# Edits to a nanobody against 4-hydroxy-2-oxoglutarate aldolase

The target was 4-hydroxy-2-oxoglutarate aldolase from Planctomycetota.

Target sequence: MKRQSLAHRPKQQVIDELHQEGVVAVVRANEAETVLDTVSALIAGGLRTIEITLTTPGAIELIQELAGRYSREEILLGAGTVLESDEAEAAITAGAEFLISPSIEIDVINVCRKQGIAAIPGAYTPTEIRTAVKAGADIVKVFPASIGGATYLRDLAGPLPNVPLLPSGSVSFETVGDFFSAGAFAVAVGSLLVDKKLMREGNFDAISERTKQFMTHVASVRRK

Starting nanobody, numbered sequentially along its chain: QVQLVESGGGLVQAGGSLTLSCVASGRIFKGYAMGWFRQAPGKEREFVAAILPIGGYTNYADSVKGRFTISRDDAKNTVYLQMNSLKPEETAVYYCAAFDLDDFDTSPDGVDYWGQGTQVTVSS

All structures and outcomes were computed predictions, with nothing measured in a laboratory.

Design 1. Editing binder arginine 27 to tyrosine and tyrosine 57 to lysine made predicted affinity fall. In CDR1, Arg27 had rested against target Thr55, hydrogen-bonded to the Thr81 backbone and formed a salt bridge with Glu87. In CDR2, Tyr57 had covered the target's nonpolar Pro144 and Ile147. Either edit could have spoiled a chemical match, but the variant could not be placed reliably. The starting nanobody remained the parent sequence.

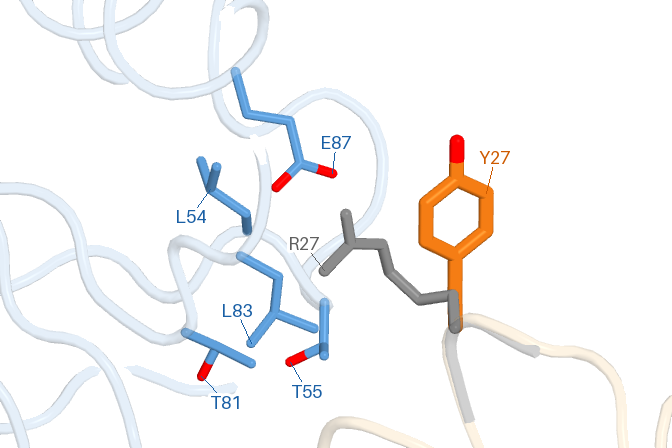
Arginine 27 (gray) to tyrosine (orange), overlaid on the earlier pose, with target Thr55, Thr81 and Glu87 (blue). Only one of the repeated predictions is pictured each time, with dashes for its possible hydrogen bonds; the text follows the consensus of the predictions, so the two can differ.

Design 2. With glycine 110 edited to glutamine in CDR3, the binder ranked far better. Glycine had only grazed target Lys196, whereas glutamine lay against Ser191 and hydrogen-bonded to Asp195 and the Lys196 backbone. Binder Asp103 and Asp105 also gained hydrogen bonds nearby, so the added amide probably helped anchor the loop to this polar stretch. This design became the parent sequence.

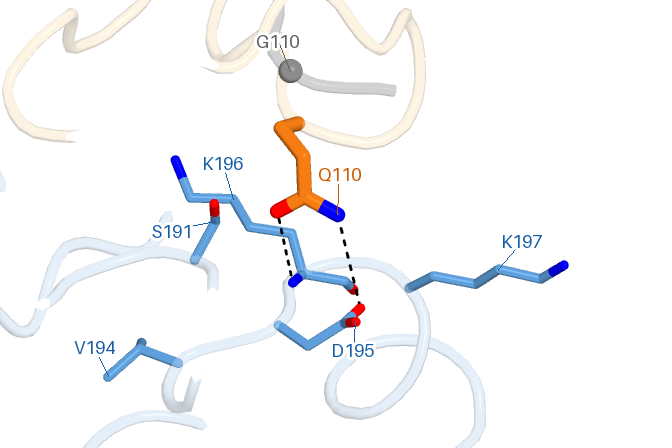
Glycine 110 to glutamine, with target Ser191, Asp195 and Lys196.

Design 3. The binder edits arginine 27 to valine and tyrosine 57 to methionine left predicted affinity about level. Valine gave up the salt bridge to target Glu87, while methionine preserved contact with Tyr124, Pro144 and Ile147, as a flexible nonpolar chain can. A new hydrogen bond from binder Tyr32 to the target's Thr55 backbone may have offset bonds lost by binder Asp103. Neither edit was kept.

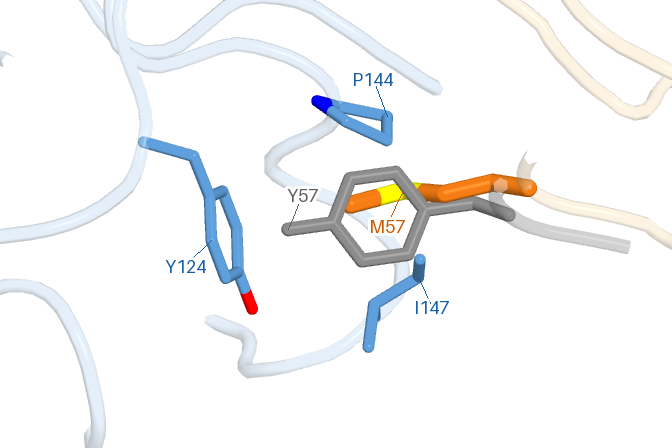
Tyrosine 57 to methionine, with target Tyr124, Pro144 and Ile147.

Design 4. Changing lysine 30 to glutamate in CDR1 made little difference to the ranking. Glutamate lay more fully against target Leu83 than lysine had, while binder Asp103 and Asp105 lost some contact. Charge seemed to matter little beside this leucine, and the parent sequence stood.

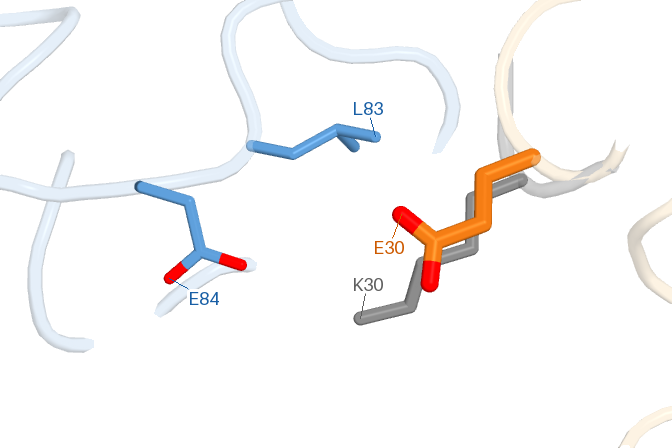
Lysine 30 to glutamate, with target Leu83 and Glu84.

Design 5. When CDR3 leucine 101 was edited to proline, predicted affinity rose. Leucine had only brushed target Phe143 and Gly169, while proline settled against Arg28 and Phe143. Its compact ring may have fitted better and stiffened the loop, outweighing contacts lost at binder Ile54 and Asp105. The edit was carried forward.

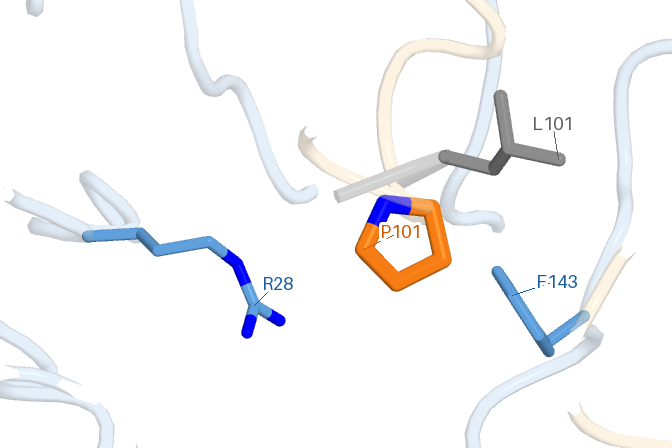
Leucine 101 to proline, with target Arg28 and Phe143.

Design 6. A design combining isoleucine 54 to valine and tyrosine 57 to phenylalanine, both in CDR2, ranked better. Position 54 exchanged target Pro102 for Phe143, and Phe57 touched target Tyr124 as well as Pro144 and Ile147. Slightly smaller nonpolar side chains may have suited this hydrophobic patch, though neither edit was tested alone. Both entered the parent sequence.

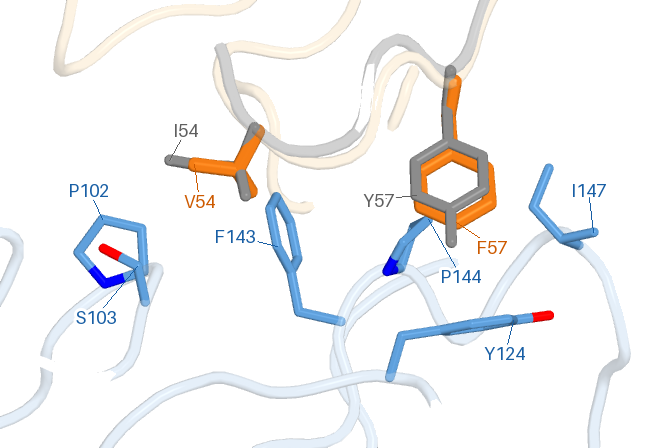
Tyrosine 57 to phenylalanine and isoleucine 54 to valine, with target Pro102, Tyr124, Phe143, Pro144 and Ile147.

Design 7. After the edits tyrosine 32 to arginine in CDR1 and tyrosine 113 to lysine in CDR3, predicted affinity fell sharply. Tyr32 had leaned on target Arg28 and Thr55; arginine still engaged Thr55 but brought a positive charge close to Arg28. Lys113 kept little of tyrosine's contact with target Asn30. Binder Gly31 and Pro101 also let go of target Arg28, and a CDR1 salt bridge to target Glu87 gave way to one with Glu84. Repulsion was a plausible cause, but either edit could have contributed, and both were discarded.

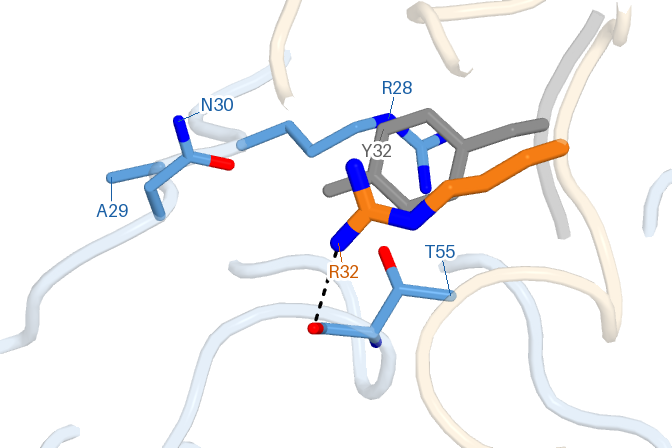
Tyrosine 32 to arginine, with target Arg28 and Thr55.

Design 8. Editing phenylalanine 99 to leucine and phenylalanine 104 to aspartate in CDR3 raised predicted affinity. Position 99 had no lasting contact with the target in either form. Phe104 had skimmed target Ser146, whereas Asp104 sat against target Ser170. Binder Pro53 and Asp102 also gained contact with target Phe143 and Val26, respectively. A small polar residue may have suited the serines, or Leu99 may have acted through loop shape. Both edits were carried forward.

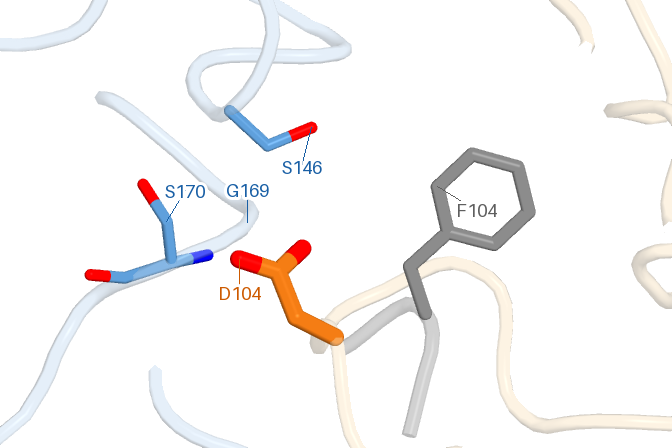
Phenylalanine 104 to aspartate, with target Ser146, Gly169 and Ser170.

Design 9. With aspartate 112 changed to serine and tyrosine 113 to asparagine, the binder ranked worse. Serine retained the backbone hydrogen bond to target Asn30 but lost aspartate's packing there and its salt bridge to Lys196. Asparagine scarcely reached Asn30, where the tyrosine had rested. The loss of charge, of bulk or of both probably loosened this end of CDR3, and the parent sequence was retained.

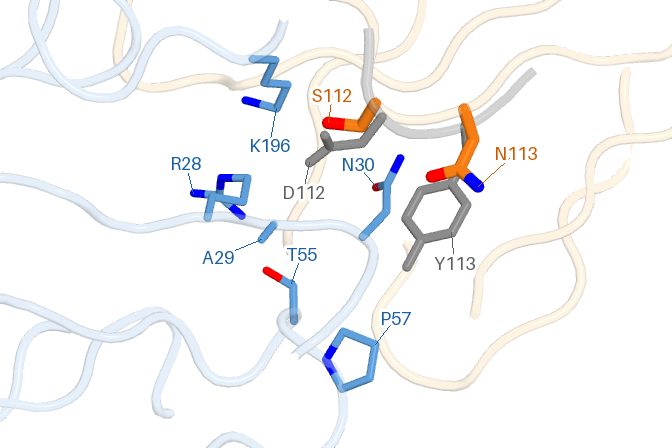
Aspartate 112 to serine and tyrosine 113 to asparagine, with target Asn30 and Lys196.

Design 10. The CDR2 edit leucine 52 to glutamate left predicted affinity essentially unchanged. Leucine had touched target Phe143 and Pro144, and glutamate kept only Pro144, perhaps through its methylene groups. An acid was thus tolerated beside the hydrophobic patch, but it was not adopted.

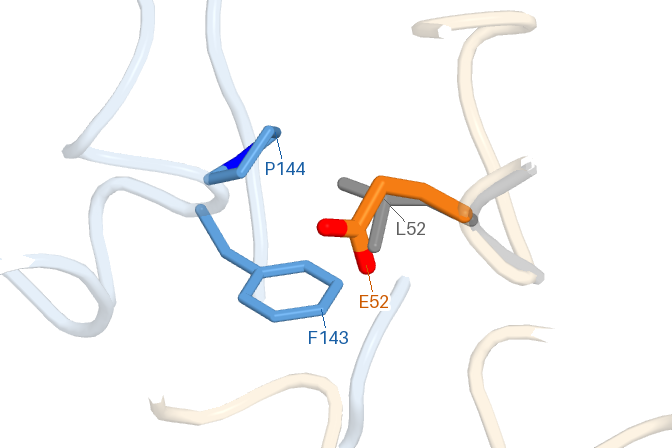
Leucine 52 to glutamate, with target Phe143 and Pro144.

Design 11. On editing glycine 31 to glutamine in CDR1, predicted affinity fell. Glutamine reached target Thr55 and Thr81, but glycine's backbone hydrogen bond to Arg28 disappeared. Among other shifts, binder Asp102 left target Val26 and lay near the like-charged Glu51. Making room for a side chain may have disturbed the wider fit, and the parent sequence kept its glycine.

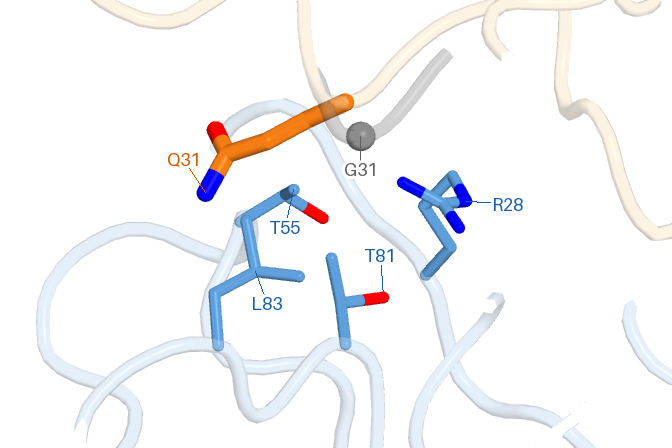
Glycine 31 to glutamine, with target Arg28, Thr55 and Thr81.

Design 12. With arginine 27 edited to lysine, the binder ranked much as before. Lysine stayed against target Thr55 but lost the contact with Leu54, the hydrogen bond to Thr81 and the salt bridge to Glu87. These interactions apparently added little net benefit. The edit was not kept.

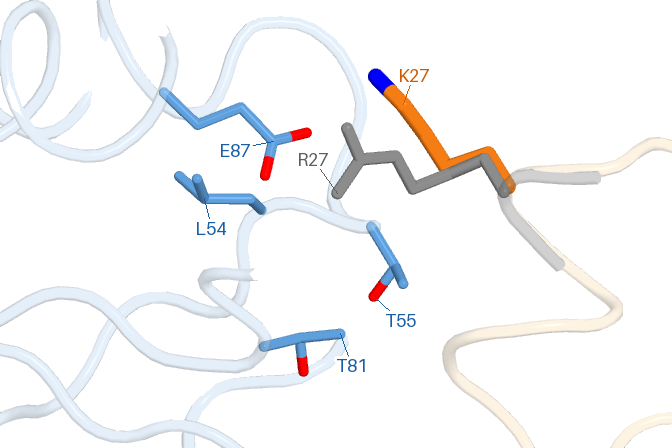
Arginine 27 to lysine, with target Leu54, Thr55, Thr81 and Glu87.

Design 13. Pairing isoleucine 28 to threonine in CDR1 with leucine 52 to arginine in CDR2 gave a design that ranked far worse. Binder position 28 made no persistent target contact before or after. Arg52 lost leucine's contact with target Pro144 and hardly met Phe143, which also parted from binder Pro53 and Pro101. The long, positively charged side chain may have disrupted packing that new CDR3 hydrogen bonds could not replace, although an indirect effect of Thr28 remained possible. Both edits were dropped.

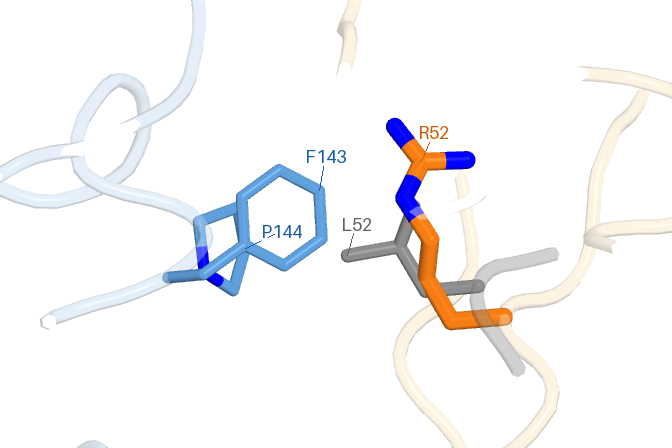
Leucine 52 to arginine, with target Phe143 and Pro144.

Design 14. Lengthening binder aspartate 112 to glutamate lowered predicted affinity. Glutamate kept the bonds to target Asn30 and Lys196 and added a salt bridge to Arg28, so its own contacts did not explain the fall. The cost may have lain elsewhere, since binder Arg27, Tyr32 and Asp102 lost packing against target Thr55, Arg28 and Val26, respectively. Aspartate was retained.

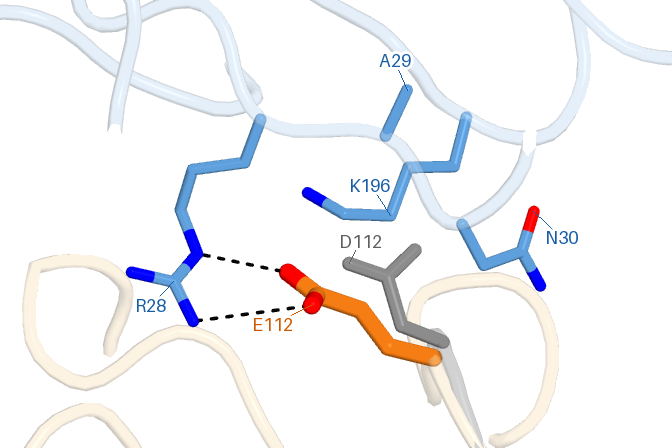
Aspartate 112 to glutamate, with target Arg28, Asn30 and Lys196.

Design 15. A binder carrying the edits arginine 27 to lysine and tyrosine 113 to glycine ranked worse. Lys27 no longer held the target around Thr55, Gly113 lost target Asn30, and binder Asp102 lost its backbone hydrogen bond to target Gly169. Because the lysine edit alone had been neutral, removal of the tyrosine was the likelier cause. The parent sequence was unchanged.

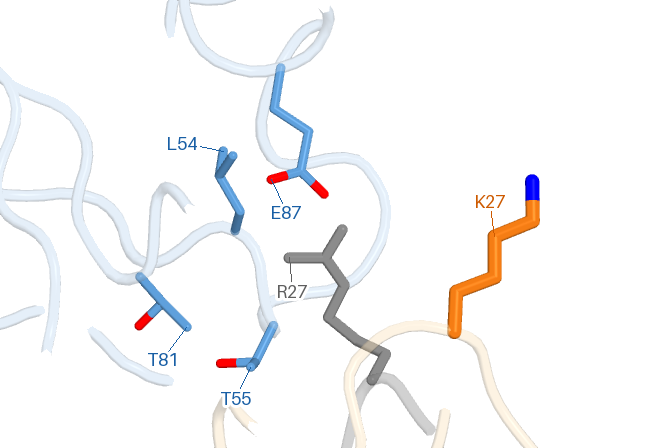
Arginine 27 to lysine, with target Leu54, Thr55, Thr81 and Glu87.

Design 8 was the best overall, ranking far better than the start and having a confidently predicted interface. It carried isoleucine 54 to valine, tyrosine 57 to phenylalanine, phenylalanine 99 to leucine, leucine 101 to proline, phenylalanine 104 to aspartate and glycine 110 to glutamine.

Final sequence: QVQLVESGGGLVQAGGSLTLSCVASGRIFKGYAMGWFRQAPGKEREFVAAILPVGGFTNYADSVKGRFTISRDDAKNTVYLQMNSLKPEETAVYYCAALDPDDDDTSPDQVDYWGQGTQVTVSS

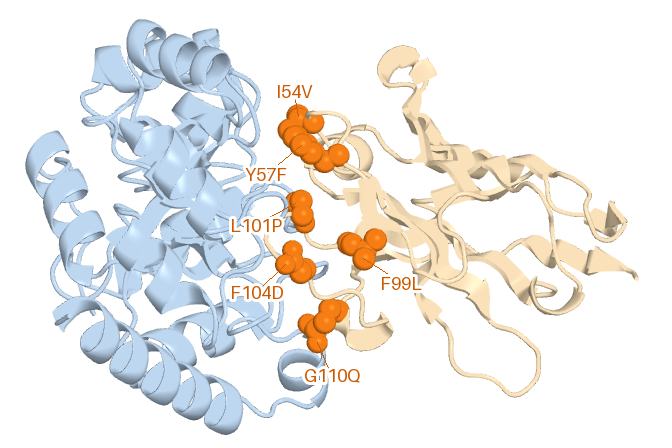
The final complex, with the target pale blue, the binder pale orange and side chains that differ from the start as orange spheres.

Against this target, the predictions favored an acidic, hydrogen-bonding CDR3. Binder Asp100, Asp102, Asp109 and Asp112 met the target's basic Arg28, Lys141, Arg200 and Lys196, while binder Asp103 and Asp104 faced serines. The clearest individual gains came from glutamine at 110, beside target Asp195, and proline at 101, against target Arg28 and Phe143. In CDR2, the predictions favored nonpolar side chains at 53, 54 and 57 on the patch around target Phe143, with leucine or glutamate accepted at 52. They also favored keeping binder Gly31, Tyr32 and Tyr113, whereas positions 27 and 30 allowed some variation.

The changes to avoid, by these predictions, were added bulk at binder position 31 and a longer acid at 112. Paired edits also cast suspicion on arginine at 32 or 52, tyrosine at 27 with lysine at 57, and loss of the charge at 112 or the ring at 113. New contacts did not raise predicted affinity when the fit around target Arg28 or Phe143 was disturbed.